Researcher: The binder covers a largely hydrophobic patch, edged with charged residues, on a ferredoxin family protein from the FCB group.

The target sequence is MDNKDCLDRSAQSSPKKRKKSVESIEIDGDLCKGCDICIEFCPVDVFQASNKLNRRGYYLPIVADMEKCPGCQLCELLCPELAIVITYAQKSDNTETK

The starting design, a helical minibinder of 81 residues, is SSEARELAEEEVDKFARKLAKQLRKKGDKEWADHIAENADQIGEALFDYFVDNYGVEDDDEDDIVDDFKDEIRDVVEEVLQ

Predicted complex (target, then binder):
């Protein structure tokens, strides 16, 4: 962070690249209470309802379409039980030479 | 770009209305407090999604993100009052 951020005209090139490569999406079946918040709020419909019950009797969602996920993290932030974890791919081939 | 901003704001309004409905339905103050405490991150997540989809201009980025964050907080405050 430098003082150039205070001079908004110096930022002629944006931070750009906001895309993230999602490696996995995990739902903790022991934490989830089946509120369906993730299903309702995912803007690309990654999650679907299922008939799977966890040990507490709640119906779990499933990750139906992980390939749609842009990595926005809304599900992680909104889940009341913090049962969802997104893992991102960190394959940085720009630094790997040779 | 102004068109991209209008589309993004419409989606956030839709998001906010759904959030208000769920907050009232659950009646869970702890969850509402959690949403309020993370409103900044939720606004950032909404903006990151829309930058990729609608091409929002870099110059307006901070203002748009702040508007998203404020709308999320406003929804929570409205429901919790």

How do they meet?

Modeller: Every structure and outcome here is computed, with no binding measurements behind it. The binder's first helix lies against target Ile37, Glu40 and Phe41, while its second covers target Leu74, Leu77, Leu78 and nearby loops. Each variant builds on the best design so far and is compared with it.

Researcher: What do W31F and Y49W do, both in helix 2?

Modeller: The modelled interaction gets far weaker, so both are dropped. Trp31 originally touches target Ile37 and Pro80 and hydrogen-bonds to the Leu78 backbone, while Tyr49 rests on target Pro43, Val44 and Pro70. The variant cannot be placed reliably. Phenylalanine lacks tryptophan's hydrogen-bond donor, but either swap could be responsible.

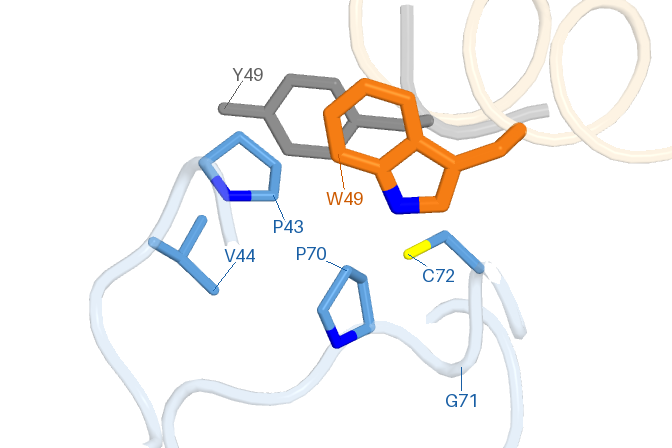
Y49W near target Pro43, Val44 and Pro70, with the old side chain gray, the new one orange and target residues blue. Dashes in these pictures mark polar contacts in a single prediction; the discussion ignores those that don't recur across predictions.

Researcher: And Q22F in helix 1, with K26S in the following loop?

Modeller: They are about level by the score, and are not kept. The binder shifts, and Phe22 lies against target Ile37, Glu40 and Phe41 without glutamine's hydrogen bond to Glu40. Ser26 loses lysine's faint contact with the target. Nonpolar packing may offset the missing bond.

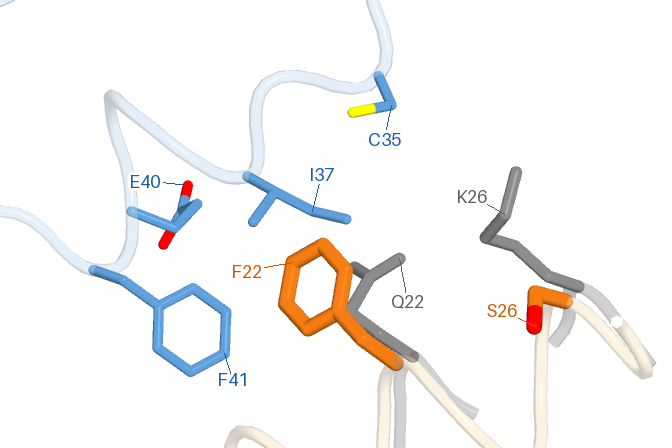
Q22F and K26S near target Cys35, Ile37, Glu40 and Phe41, with the old binder overlaid on the new pose.

Researcher: What about Q22V with D58V?

Modeller: The modelled interaction hardly changes, so the starting design stays. Val22 still touches target Ile37 and Phe41, and Val58, in helix 3, gives up only a marginal contact. Binder Lys26 now reaches target Glu40 and the Cys35 backbone, perhaps replacing glutamine's polar contribution.

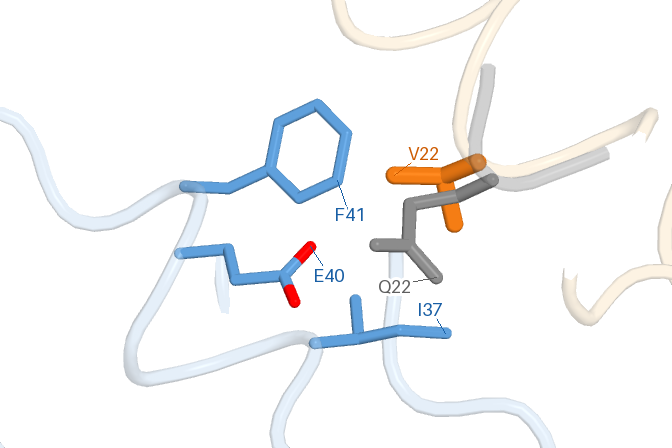
Q22V beside target Ile37, Glu40 and Phe41.

Researcher: F15W in helix 1 and N38Y in helix 2?

Modeller: The score is much the same, and neither is adopted. The larger Trp15 retains target Phe41 and Leu78 but loses Leu74. Tyr38 only grazes target Leu77, as asparagine does.

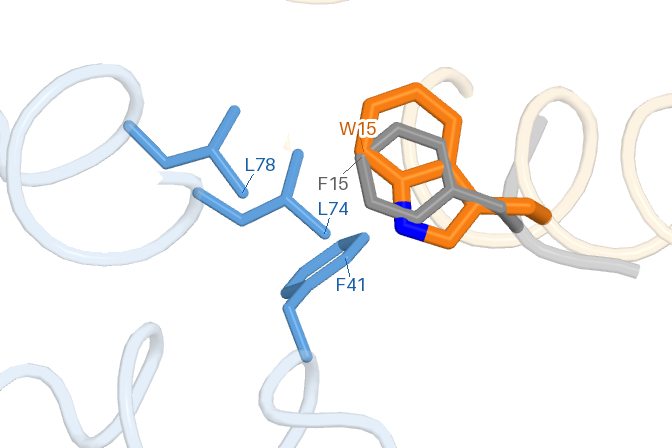
F15W with target Phe41, Leu74 and Leu78.

Researcher: How do Q22R and A39L fare?

Modeller: This variant is superior by the score and becomes the best design so far. In a shifted pose, Arg22 forms salt bridges with target Asp36 and Glu40, hydrogen-bonds to the Cys35 backbone and lies on Phe41. That plausibly outweighs the contacts lost with target Ile37, Val44 and Leu78, since a long, positive side chain suits this acidic edge. Position 39, in helix 2, stays off the interface, though its contribution cannot be separated.

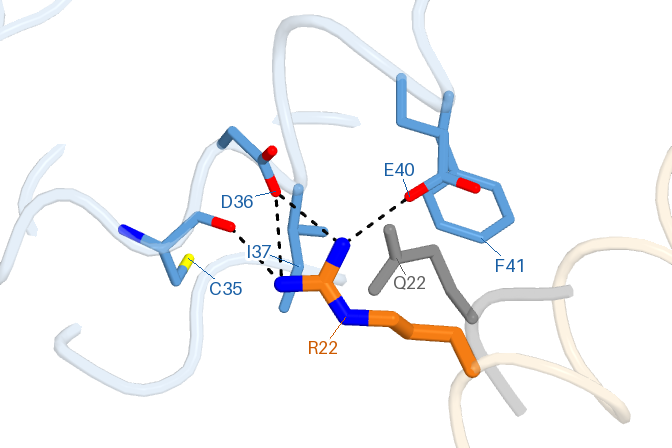
Q22R among target Cys35, Asp36, Glu40 and Phe41.

Researcher: What happens with F15Y, K18N and R22P, all in helix 1?

Modeller: The modelled interaction gets weaker, and they are discarded. Tyr15 gains a hydrogen bond to the target Phe41 backbone, but Asn18 loses lysine's bond to the Glu40 backbone. Pro22 touches only target Ile37, abandoning arginine's polar network, and proline may also disturb the helix.

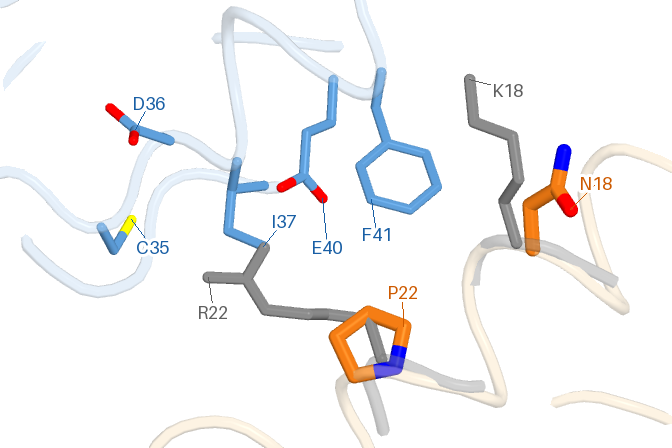
R22P and K18N near target Asp36, Ile37, Glu40 and Phe41.

Researcher: L19F in helix 1, with D52N in helix 2?

Modeller: The pair is inferior by the score and is left out. Phe19 adds target Leu78 to its Phe41 contact, and Asn52 moves from target Lys19 to Arg18, bonding to its backbone. Binder Arg22 loses target Asp36. Removing a negative charge beside basic target residues may hurt, but the cause is uncertain.

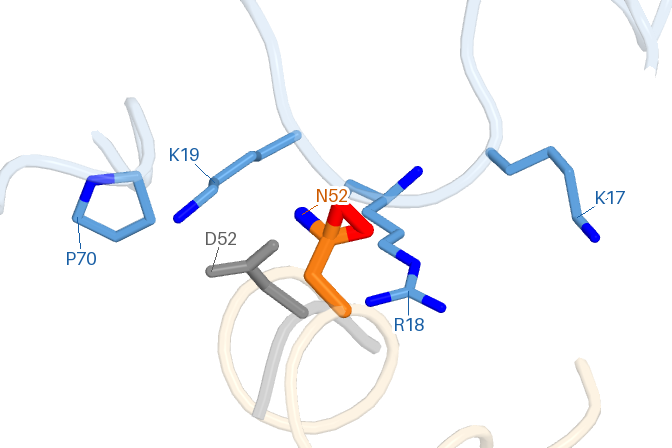
D52N near target Lys17, Arg18 and Lys19.

Researcher: And K18V with R22Y?

Modeller: They weaken the modelled interaction and are set aside. Both new side chains touch target Glu40 and Phe41, but the backbone hydrogen bonds and Arg22's salt bridges disappear. Packing alone seems a poor substitute here.

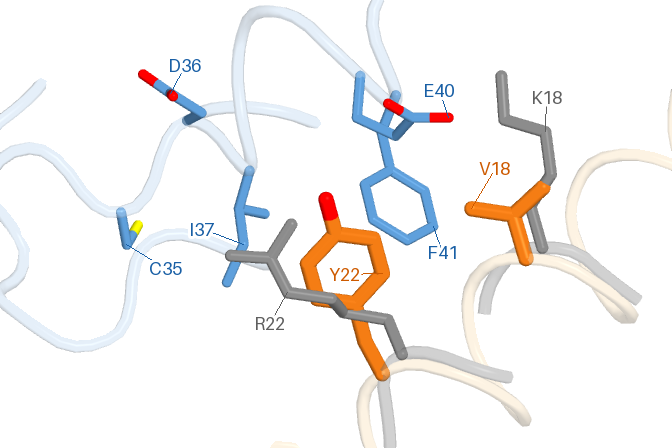
R22Y and K18V beside target Ile37, Glu40 and Phe41.

Researcher: F47I in helix 2 and V65K in helix 3?

Modeller: The score barely moves, and the best design so far stands. Position 47 loses its contact with target Arg18, while position 65 has no lasting target contact either way. Salt bridges from binder Asp48 to target Arg18 and from Arg22 to target Asp36 also vanish, suggesting that they are dispensable.

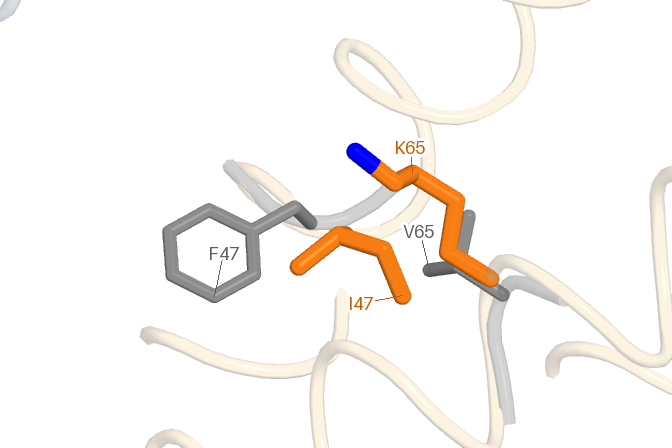
F47I and V65K, with the old binder overlaid on the new pose and no target residue close enough to draw.

Researcher: What comes of K18F and E44T?

Modeller: The modelled interaction gets weaker, so neither stays. Phe18 touches target Glu40 and Phe41 but cannot make lysine's backbone hydrogen bond. Position 44, in helix 2, remains off the interface. Salt bridges to target Asp36 and Arg18 go too, but the previous variant tolerates that, which points toward the lost lysine.

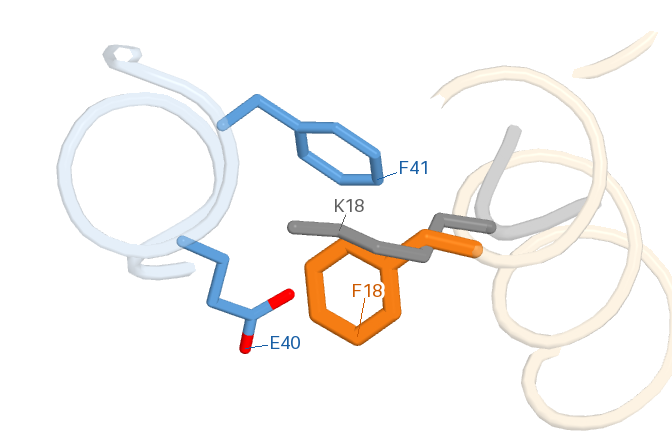
K18F against target Glu40 and Phe41.

Researcher: H34F and F47L, both in helix 2?

Modeller: They are roughly even by the score and are not retained. As the binder shifts, Phe34 trades histidine's hydrogen bond to the target Leu77 backbone for packing on Leu77 and Leu78. Binder Asn38 takes over that bond, possibly compensating. Leu47 loses contact with target Arg18.

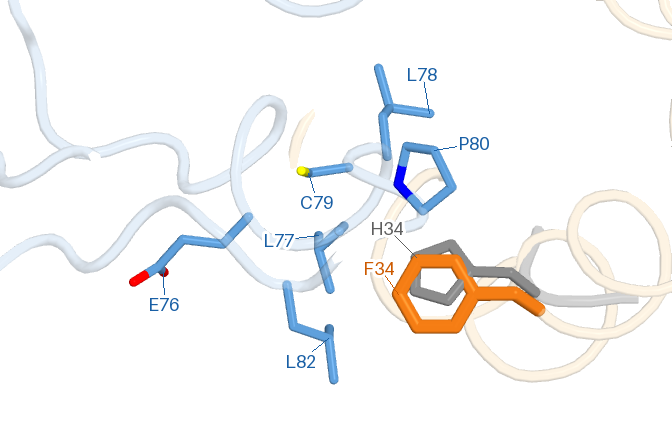
H34F near target Leu77, Leu78 and Leu82.

Researcher: How about R22I with A45V?

Modeller: This variant is inferior by the score and is dropped. The pose moves, and Ile22 touches target Ile37 and Phe41 with none of arginine's polar bonds. Val45, in helix 2, adds target Cys72 to its Leu74 contact, but the extra packing apparently does not make up the loss.

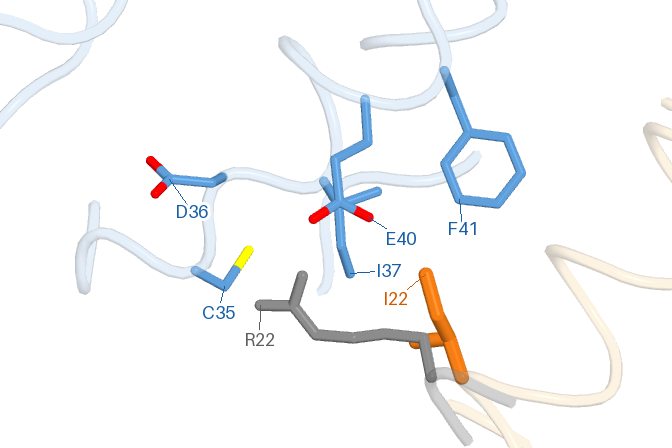
R22I beside target Ile37, Glu40 and Phe41.

Researcher: L46V in helix 2, and E57Y in the loop after it?

Modeller: The modelled interaction is essentially unchanged, and neither is carried forward. In a shifted pose, the shorter Val46 only brushes target Leu74, so leucine's fuller contact seems nonessential. Position 57 has no persistent target partner before or after.

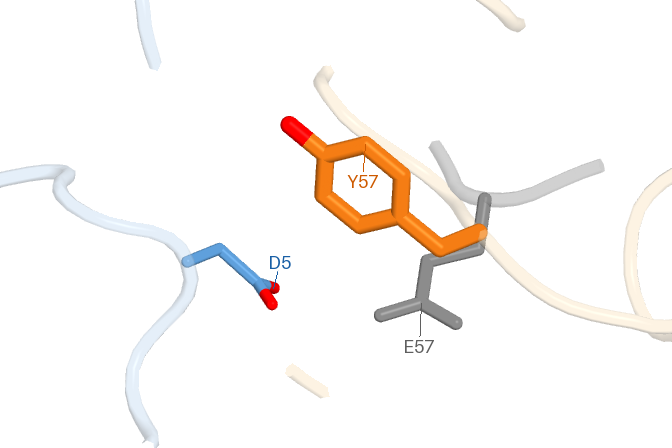
E57Y near target Asp5, with the old binder overlaid on the new pose.

Researcher: What do N38R and F50L do in helix 2?

Modeller: The modelled interaction gets stronger, making this the best design so far. Arg38 rests against target Leu77, which asparagine only skims, perhaps helped by its longer hydrocarbon stem. Position 50 stays off the interface but could influence the pose, which shifts, so neither swap gets sole credit. Salt bridges to target Asp36 and Arg18 are lost.

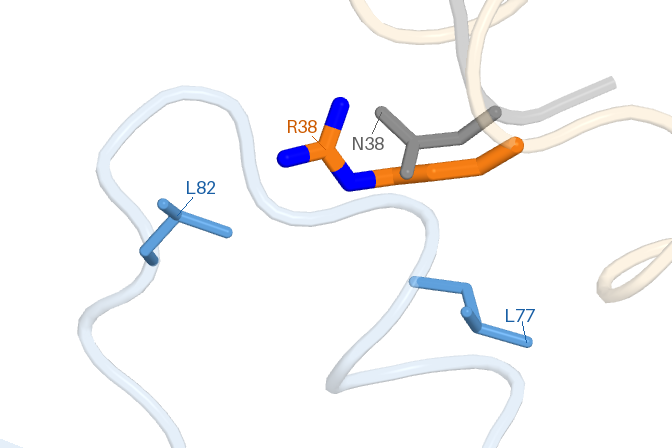
N38R near target Leu77 and Leu82.

Researcher: And F15E with E61D?

Modeller: By the score they are inferior, and both are rejected. Phe15 packs against target Phe41 and Leu74, whereas Glu15 scarcely reaches Phe41 and puts a charge by a nonpolar surface, a likely penalty. The shorter Asp61, in helix 3, also loses glutamate's salt bridge to target Lys16.

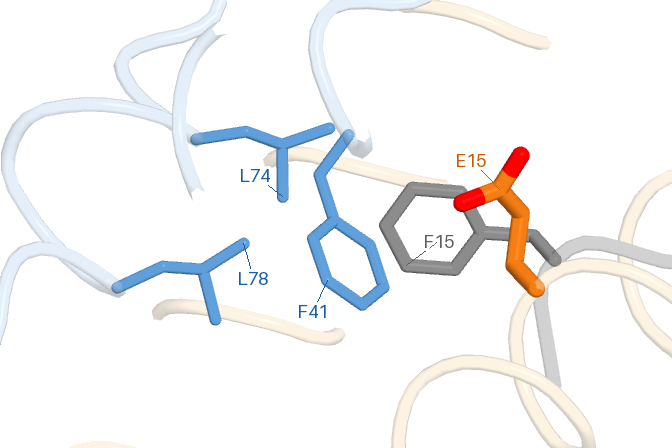
F15E near target Phe41, Leu74 and Leu78.

Researcher: What about R22M, W31F and A45V together?

Modeller: The modelled interaction gets far weaker, and none is kept. The binder shifts, and Met22 touches only target Ile37, losing the bonds to Cys35 and Glu40. Phe31 still meets target Ile37 and Pro80 but cannot bond to the Leu78 backbone. Val45 adds target Cys72 and Leu77. Both variants with W31F fall steeply, which suggests that tryptophan matters, though it is never swapped alone.

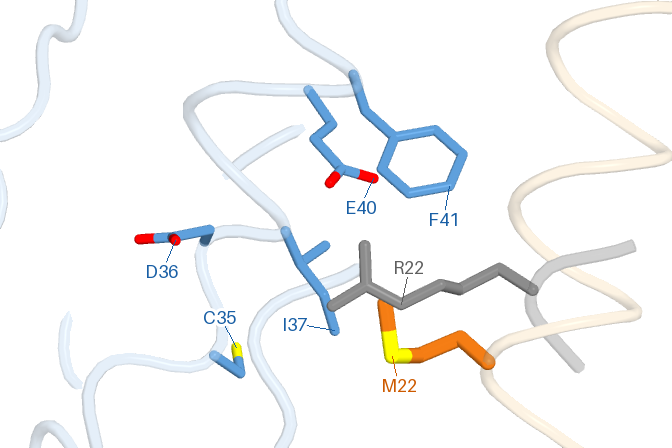
R22M near target Cys35, Ile37, Glu40 and Phe41.

Researcher: And R22M with D48E and L80R?

Modeller: This combination is inferior by the score and is also dropped. Met22 lies on target Ile37 and Phe41, again without arginine's polar bonds, the likeliest cost. Glu48, in helix 2, loses only a faint contact with target Lys17, and position 80, in helix 3, stays off the interface.

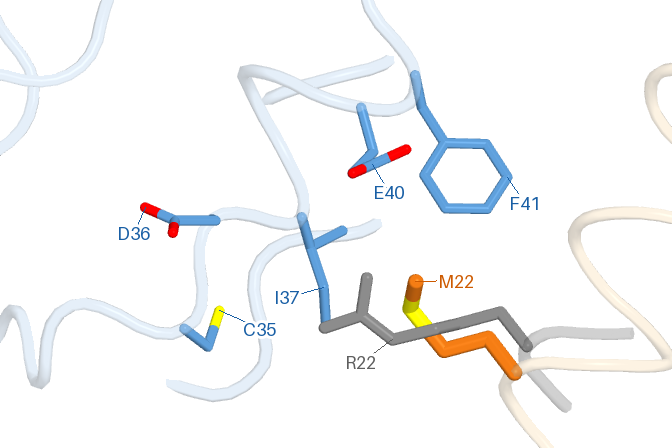
R22M beside target Ile37, Glu40 and Phe41.

Researcher: R38E and F47H?

Modeller: They make the modelled interaction weaker and are not adopted. Glu38 still touches target Leu77, and position 47 has no stable contact either way. Binder His34 loses target Leu82, and Asp52 loses target Lys19. Reversing the charge at position 38 may matter, but the contacts give no clear cause.

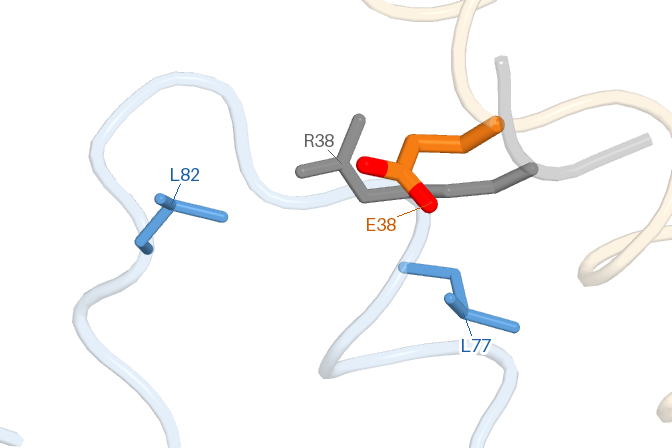
R38E near target Leu77 and Leu82.

Researcher: What about A4K and V12I in helix 1, with E61M?

Modeller: The variant is superior by the score, and all three are kept. None of the new side chains holds a target contact, and Met61 gives up the salt bridge to target Lys16. The contacts do not explain the gain, which might arise within the binder itself.

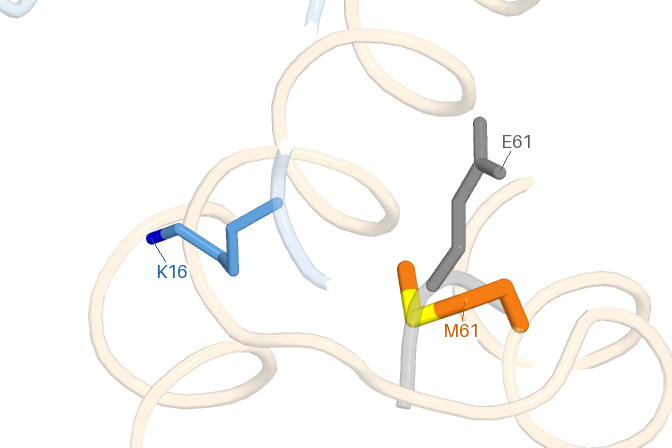
E61M near target Lys16.

Researcher: Which design is best overall?

Modeller: That variant, carrying A4K, V12I, Q22R, N38R, A39L, F50L and E61M. It is far superior to the start by the score, with a confidently predicted interface.

Its sequence is SSEKRELAEEEIDKFARKLAKRLRKKGDKEWADHIAERLDQIGEALFDYLVDNYGVEDDDMDDIVDDFKDEIRDVVEEVLQ

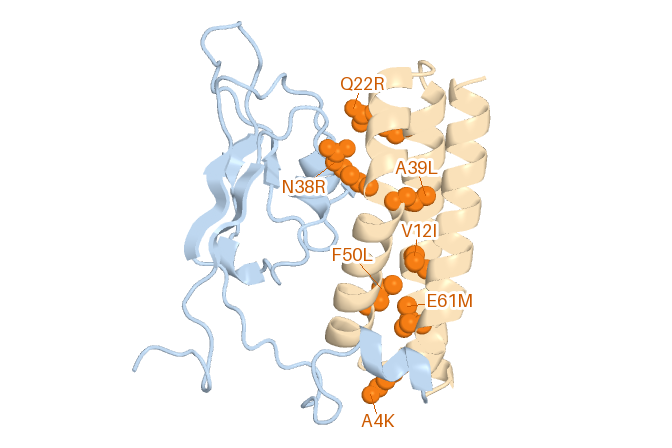
The final complex, with the target pale blue, the binder pale orange and side chains that differ from the start as orange spheres.

Researcher: What does this target want from a binder?

Modeller: The predictions favor a hydrophobic center with polar anchors around it. Binder Phe15, Leu19, Ile35, Ile42, Ala45 and Leu46 cover target Phe41, Leu74, Leu77 and Leu78, and Tyr49 rests on target Pro43. At the acidic edge, long positive side chains are favored: binder Lys18 bonds to the target Glu40 backbone, while Arg22 pairs with Glu40's charge and bonds to the Cys35 backbone. Binder Trp31 supplies both an aromatic surface and a donor for the target Leu78 backbone, with His34 and Arg38 alongside on target Leu77.

Since the swaps come in groups, individual effects remain inferences. Still, the predictions argue against replacing Lys18 or Arg22 with uncharged residues, changing Trp31 to phenylalanine, or putting glutamate at position 15 or 38. Salt bridges to target Lys16, Arg18 and Asp36 appear optional.